Biochemist: Which surface does this minibinder cover on CsgE, the curli production assembly/transport component from Roseibium?

The target sequence is: MWFFRTLYQIIAGRLIRDFETKANNGTTNVTLSLKQETGDGSYFVVLALKSAGNYQYAHFSRQQFDMFAAEVAAIQADLSNL

The starting binder is: VEEEAEEFVDKIFPDIKDEKERRELREVLIAAYEENVNAGNGIIQFNDDEEDEDEGDTEEGLRRRLMRILRKQLRRARRRQ

This is the structural model for those sequences.
């Protein structure tokens, strides 16, 4: 079942590196955490949105994050041309 | 769902040996599962009415955060009896 497997990975994964920033005028902490699966040693990324009374987590496989990062870079390039 | 919740408790909270406490944690975890499935967005979300300290995203920090959230949810369930 995806919920408990995913939640286990989010919690138990070995934290390699993280980055924190702000959103919503400073009311939301946004973190990206690079983690390593304890079983097979594979890497994954967790996006967390942390605000008063709410914790939201999204799990990215390596492939999913690579695709996400490419789109972020594209948007950043677009912004630079405005 | 019962078996998966029990396995989760075994892996994340191995220190919790009391059967009553383990059963209560399973029940709250199953309720959290149902809320997240009903939301249907694939995001794992927890609501916490009381603000708390940032404990970080390490295993220990997230385990403590989850335990705190689950215990608060259990206290609410007891008050509704």
């Amino acid at each position: 079942m995806w919920f408990f497997r995913t939640l286990y990975q989010i919690i138990a994964g070995r934290l390699i590196r993280d980055f924190e920033t702000k959103a919503n005028n400073g009311t939301t902490n946004v973190t990206l955490s690079l983690k390593q699966e304890t079983g097979d040693g594979s890497y994954f990324v967790v996006l967390a949105l942390k605000s008063a009374g709410n914790y939201q987590y999204a799990h990215f496989s390596r492939q999913q994050f690579d695709m996400f990062a490419a789109e972020v870079a594209a948007i950043q390039a677009d912004l630079s041309n405005l | 769902v019962e078996e998966e919740a029990e396995e989760f408790v075994d892996k994340i909270f191995p220190d919790i040996k009391d059967e009553k406490e383990r059963r209560e944690l399973r029940e709250v975890l199953i309720a959290a599962y149902e809320e997240n499935v009903n939301a249907g967005n694939g995001i794992i979300q927890f609501n916490d009415d009381e603000e708390d300290e940032d404990e970080g995203d390490t295993e220990e920090g997230l385990r403590r955060r989850l335990m705190r959230i689950l215990r608060k949810q259990l206290r609410r369930a007891r008050r509704r009896q």

Structural biologist: It covers the target's greasy N-terminal helix, including Phe3, Phe4, Leu7, Tyr8 and Ile11, and pairs a short strand with the target strand carrying Tyr55 and Tyr57. All structures and binding effects here are computed predictions, with no experimental measurements behind them. Each variant is compared with the best binder so far, the reference.

Biochemist: What do Asn36→Phe, Gly42→Ala, Ile44→Leu and Gln45→Asn do to the binder?

Structural biologist: Predicted binding is reduced, and the complex cannot be modelled reliably. In the reference's strand, Ile44 rests against target Phe3, Thr6 and Leu7, while Gln45 hydrogen-bonds to target Gln56. Leucine's different branching or asparagine's shorter reach may disturb that fit.

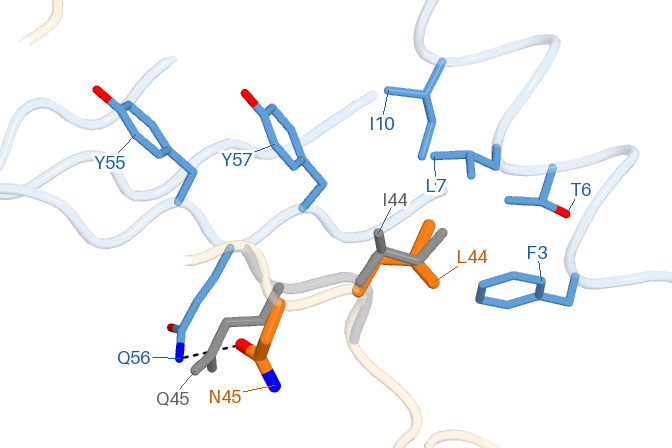
Ile44→Leu and Gln45→Asn near target Phe3, Leu7 and Gln56, with old side chains gray, new ones orange and target residues blue. Only one of the repeated predictions is pictured each time, with dashes for its possible hydrogen bonds; the description keeps to bonds found in a majority of the models.

Biochemist: And Phe8→Met with Leu62→Met?

Structural biologist: Computed binding goes down, again without a dependable pose. Phe8, in the binder's first helix, lies against target Phe4, Leu7 and Tyr8, and loop residue Leu62 meets target Ile10, Ile11 and Tyr57. Flexible methionines may fill these spaces less snugly.

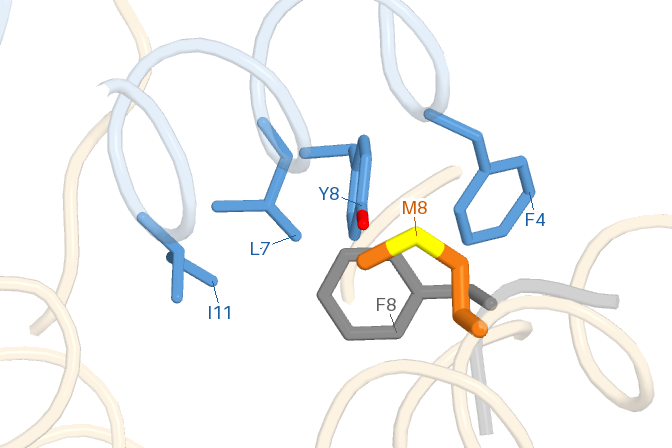
Phe8→Met beside target Phe4, Leu7, Tyr8 and Ile11.

Biochemist: How about Val28→Gly, Ala31→Ile, Asp57→Glu and Leu62→Asn?

Structural biologist: Predicted binding is improved, and this becomes the reference. In the binder's long loop, Glu57 keeps the salt bridge to target Lys50 and gives up hydrogen bonds to target Thr31 and Ser33, but escapes the like charge of target Asp18. Asn62 still touches target Ile11 and hydrogen-bonds to the backbone of target Ile10. Either could help, though neither is isolated. Binder positions 28 and 31 make no lasting target contact.

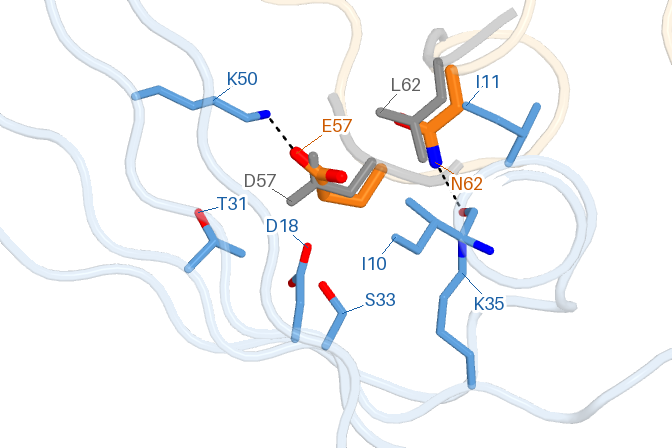
Asp57→Glu and Leu62→Asn with target Ile10, Ile11, Asp18 and Lys50.

Biochemist: What follows from Glu50→Ile and Asp52→Leu in that loop?

Structural biologist: Computed binding drops. Asp52 hydrogen-bonds to target Tyr55, whereas Leu52 moves over to target Ile11 and Tyr57; binder position 50 only grazes that Tyr55 either way. Binder Phe46 and Asp48 also lose packing, so the loop's rearrangement may cost more than it gains.

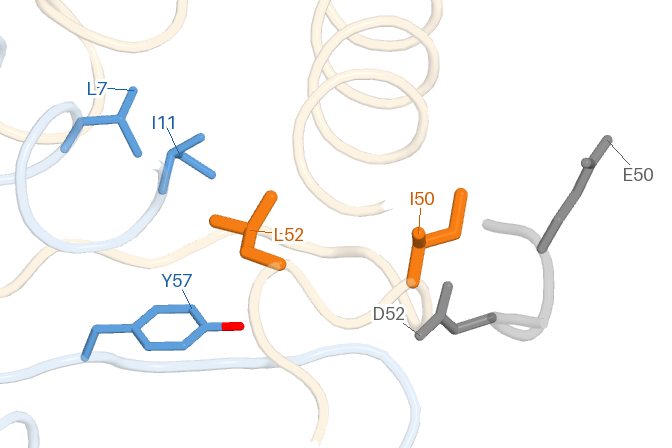
Asp52→Leu and Glu50→Ile with target Leu7, Ile11 and Tyr57, the old binder overlaid on the new pose.

Biochemist: Take Tyr33→Phe, Phe46→Tyr, Asp52→Leu and Glu57→Tyr.

Structural biologist: Predicted binding is greatly reduced, and no trustworthy pose emerges. In the reference, Tyr33 on the second helix covers target Met1, Phe3 and Phe4, and strand residue Phe46 sits against target Leu7, Tyr55 and Tyr57. A hydroxyl may be unwelcome there, and the loop substitutions remove two carboxylates that have polar partners.

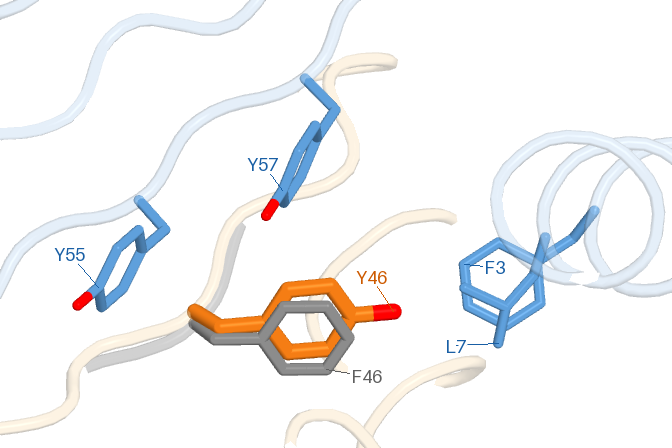
Phe46→Tyr among target Phe3, Leu7, Tyr55 and Tyr57.

Biochemist: What about Gly42→Arg, Ile43→Lys, Glu57→Leu and Glu59→Asp?

Structural biologist: Computed binding falls sharply, leaving the pose uncertain. Leucine cannot reproduce Glu57's salt bridge to target Lys50. The variant also puts two positive charges just before the binder's strand, where Ile43 leans on target Gln56. Any of this could contribute.

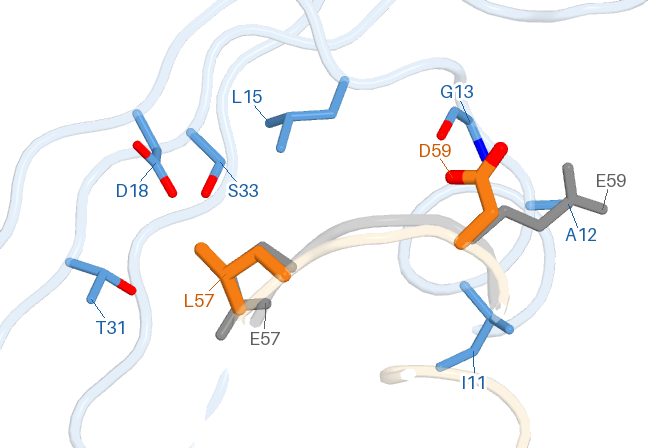
Glu57→Leu and Glu59→Asp near target Ala12, Leu15 and Asp18.

Biochemist: And Glu4→Met, Leu29→Lys, Ala32→Val and Ile44→Arg?

Structural biologist: Predicted binding is much reduced, with no reliable complex. In the reference, Leu29 touches target Phe4, and Ile44 nestles among target Trp2, Phe3, Thr6, Leu7 and Tyr57. Burying charges on such an oily surface is probably costly.

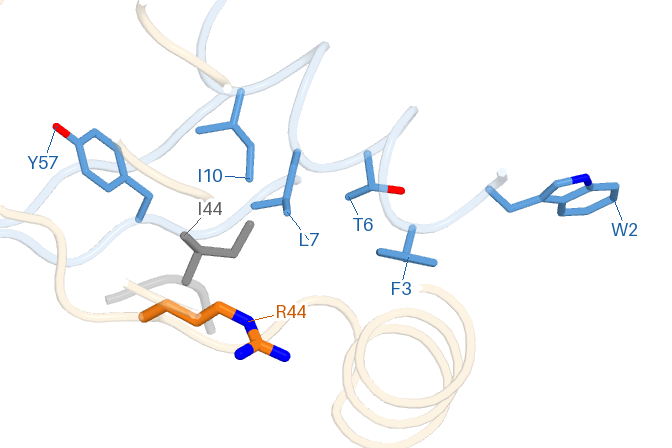
Ile44→Arg with target Trp2, Phe3, Thr6, Leu7 and Tyr57.

Biochemist: How does the binder fare with Phe46→Tyr, Asp48→Gly, Glu57→Gln and Leu66→Ile?

Structural biologist: Computed binding goes down a long way. Backbone pairing survives, but Tyr46 loses target Leu7, Gly48 has no side chain to lay on target Tyr55, and neutral Gln57 forfeits the salt bridge. Ile66, in the third helix, touches more of the target, apparently without compensating.

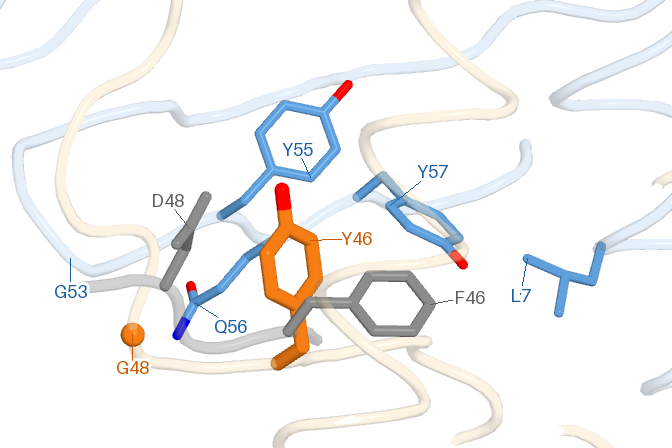
Phe46→Tyr and Asp48→Gly alongside target Leu7, Gly53, Tyr55 and Tyr57.

Biochemist: Suppose Gly42→Leu and Gln45→Asn come with the reversions Glu57→Asp and Asn62→Leu.

Structural biologist: Predicted binding is reduced. Asp57 again sits near the negative charge of target Asp18, and Leu62 trades the hydrogen bond to target Ile10 for packing. Asn45 shifts its hydrogen bond from target Gln56 to Asn54. The result fits the earlier loop substitutions being useful, without proving it.

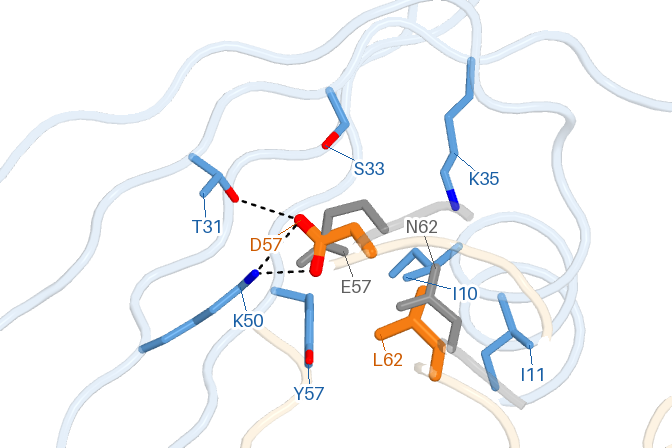
Glu57→Asp and Asn62→Leu with target Ile10, Ile11, Lys35 and Lys50.

Biochemist: What of Leu29→Val, Gly42→Phe, Ile43→Met and Asn62→Leu?

Structural biologist: Down goes computed binding. Met43 spreads beyond target Gln56 to neighbours such as Leu47 and Leu49, Val29 still meets target Phe4, and Phe42 finds no stable partner. However, the hydrogen bond from binder position 62 disappears and Ile44 loses its packing on target Tyr57, which may outweigh methionine's reach.

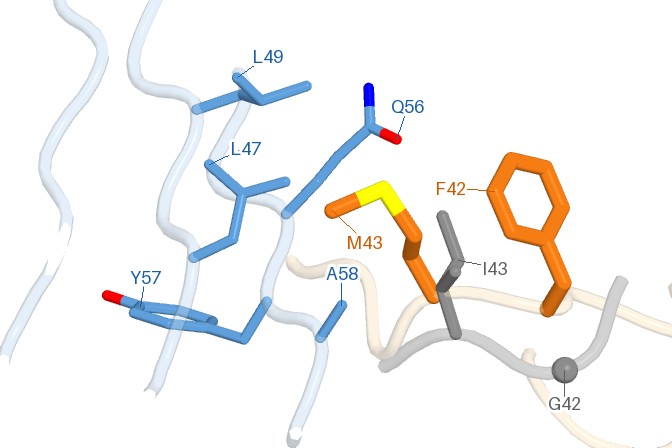
Ile43→Met and Gly42→Phe near target Leu47, Leu49 and Gln56.

Biochemist: Consider Phe8→Tyr, Tyr33→Gln, Ile43→Glu and Glu50→Phe.

Structural biologist: Predicted binding is strongly reduced, and the binder's placement becomes unreliable. The reference's Phe8 and Tyr33 both press on target Phe4. Adding a hydroxyl to one ring and replacing the other with an amide plausibly weakens that aromatic cluster, though the other substitutions may share the blame.

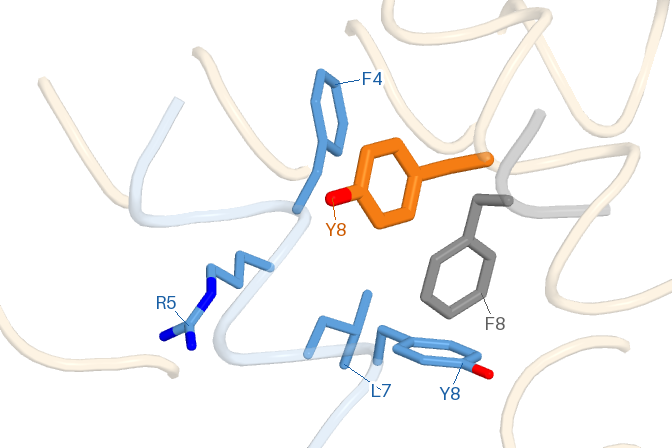
Phe8→Tyr beside target Phe4, Arg5, Leu7 and Tyr8.

Biochemist: And Val1→Thr with Gly56→Leu?

Structural biologist: Computed binding drops steeply, with no credible pose. Val1 touches target Met1 and Phe4, while Gly56 only brushes target Lys50. These modest contacts hardly explain the loss; the binder's loop may need glycine's flexibility.

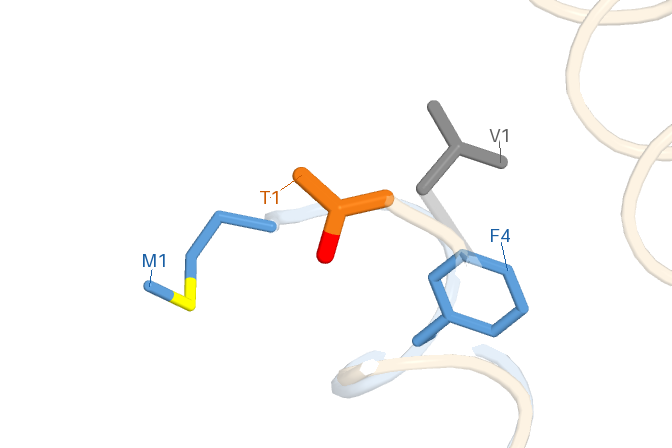
Val1→Thr next to target Met1 and Phe4.

Biochemist: What happens with Arg63→Met and Leu66→Phe in the third helix?

Structural biologist: Predicted binding is reduced. Leu66 contacts target Ile11, and Phe66 extends to target Leu7 and Tyr57 too, while binder position 63 stays marginal. The contacts do not account for the decline.

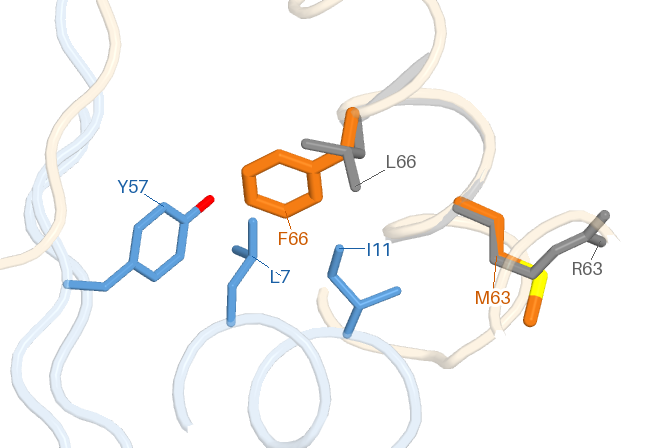
Leu66→Phe and Arg63→Met with target Leu7, Ile11 and Tyr57.

Biochemist: How about Leu29→Ile, Glu57→Gln, Asn62→Phe and Arg68→Val?

Structural biologist: Computed binding goes down. Gln57 loses the salt bridge to target Lys50, Phe62 the hydrogen bond to target Ile10, and Val68 the one to target Tyr55. Phe62 reaches target Tyr55 and Tyr57, and Ile29 adds target Phe3, but that packing seems a poor exchange.

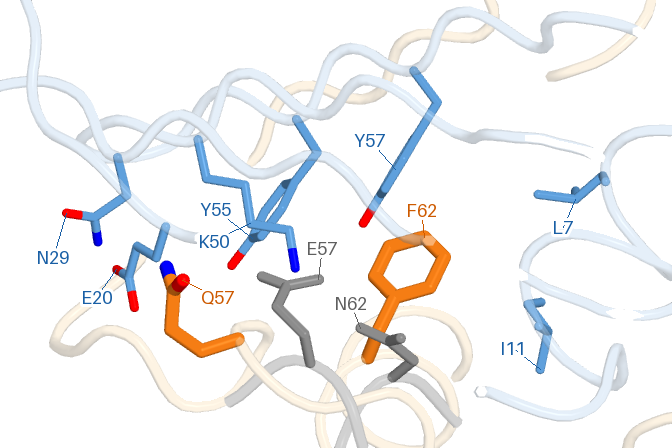
Glu57→Gln and Asn62→Phe near target Ile11, Lys50, Tyr55 and Tyr57, the old binder overlaid on the new pose.

Biochemist: What do Glu6→Gln, Asp48→Phe and Glu59→Lys give?

Structural biologist: Computed binding goes up, making this the reference. Phe48, just past the binder's strand, keeps the backbone hydrogen bond to target Gly53 and now packs against that glycine as well as target Tyr55. A flat ring should suit the space a glycine leaves open. Lys59 touches target Ala12 as glutamate does, and Gln6 makes no steady contact. Phe48 is a plausible contributor, but all three also make the binder less negative.

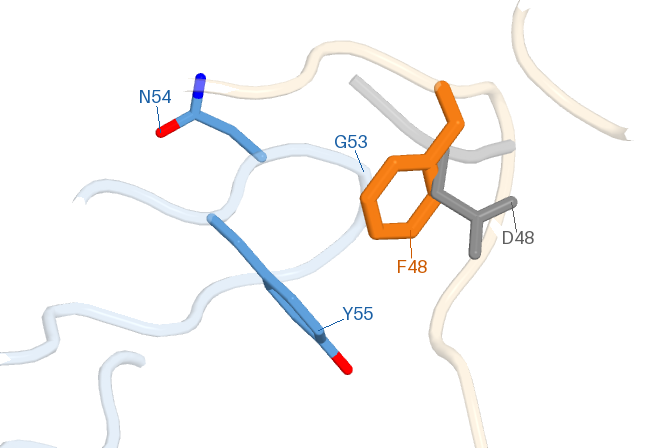
Asp48→Phe beside target Gly53, Asn54 and Tyr55.

Biochemist: And Glu4→Asp, Leu29→His, Ile44→Leu and Arg65→Lys?

Structural biologist: Predicted binding is heavily reduced, and the pose cannot be trusted. The reference's Glu4 and Leu29 both contact target Phe4, which shorter aspartate and polar histidine may cover poorly. Leucine again replaces Ile44, whose branched shape may suit both the strand and its pocket.

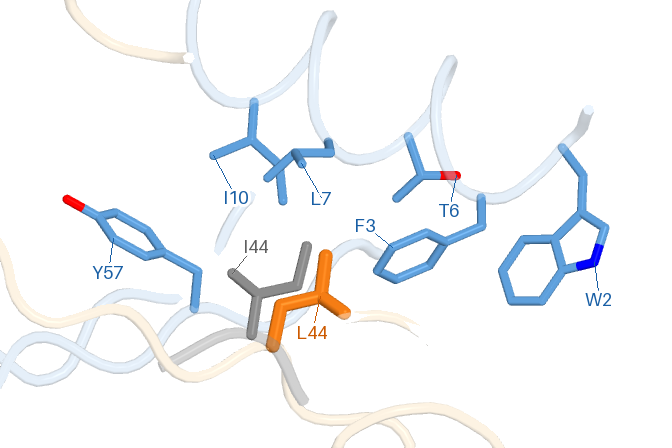
Ile44→Leu among target Trp2, Phe3, Thr6, Leu7 and Tyr57.

Biochemist: What about Asn41→Thr with Arg65→Asp?

Structural biologist: Predicted binding is improved, and both are kept. Arg65, in the third helix, touches target Tyr55 but lies near the positive charge of target Lys50. Neither Asp65 nor binder position 41 has a steady target contact, so relief of repulsion is a reasonable inference. Elsewhere, binder Glu50 gains target Ala52 and Leu66 gains target Leu7, while Glu57 loses contacts.

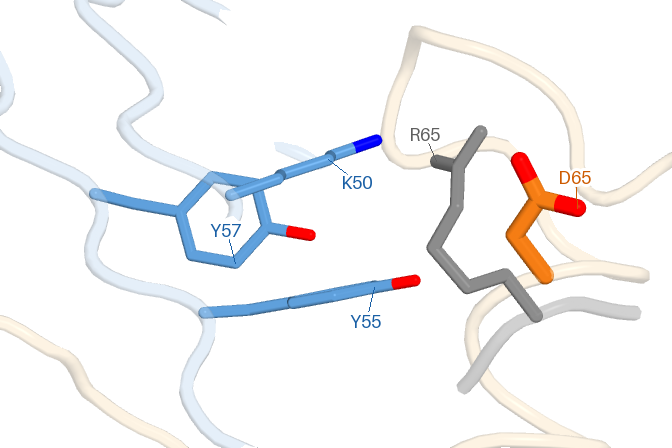
Arg65→Asp near target Lys50, Tyr55 and Tyr57.

Biochemist: Which binder comes out best overall?

Structural biologist: That one, with a confidently modelled interface and predicted binding far above the starting design's. It carries Glu6→Gln, Val28→Gly, Ala31→Ile, Asn41→Thr, Asp48→Phe, Asp57→Glu, Glu59→Lys, Leu62→Asn and Arg65→Asp.

Its sequence is: VEEEAQEFVDKIFPDIKDEKERRELREGLIIAYEENVNAGTGIIQFNFDEEDEDEGETKEGNRRDLMRILRKQLRRARRRQ

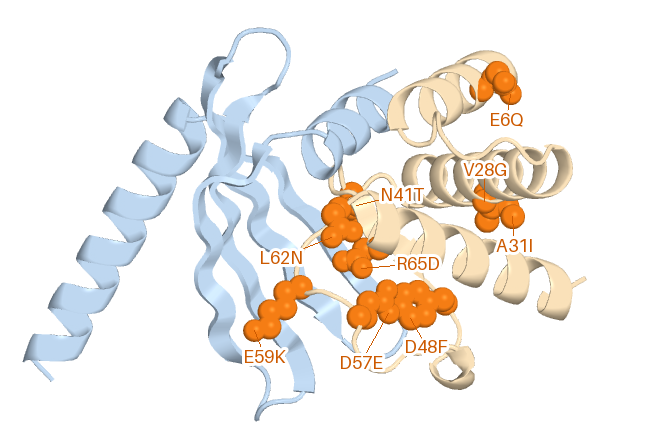
The whole final complex, target pale blue and binder pale orange, with side chains that differ from the start as orange spheres.

Biochemist: So what does this target want from a binder?

Structural biologist: The predictions favor hydrophobic cover for its N-terminal helix, supplied by binder Phe8, Ile12, Leu29, Tyr33 and Leu66. They also favor backbone pairing along target Gly53 to Tyr57, with branched Ile44, hydroxyl-free Phe46 and aromatic Phe48 on the binder.

Around that core, they favor compatible charges: binder Lys59 ends up in a salt bridge with target Glu20, and binder position 65 no longer sets a positive charge near target Lys50. Binder Glu57 and Asn62 accompany an earlier gain, but neither is among the final interface's main contacts.

They argue against charged or more polar replacements in the hydrophobic core, and against trading the loop's polar contacts for extra bulk. Since every variant combines substitutions, each preference for a single position remains an inference.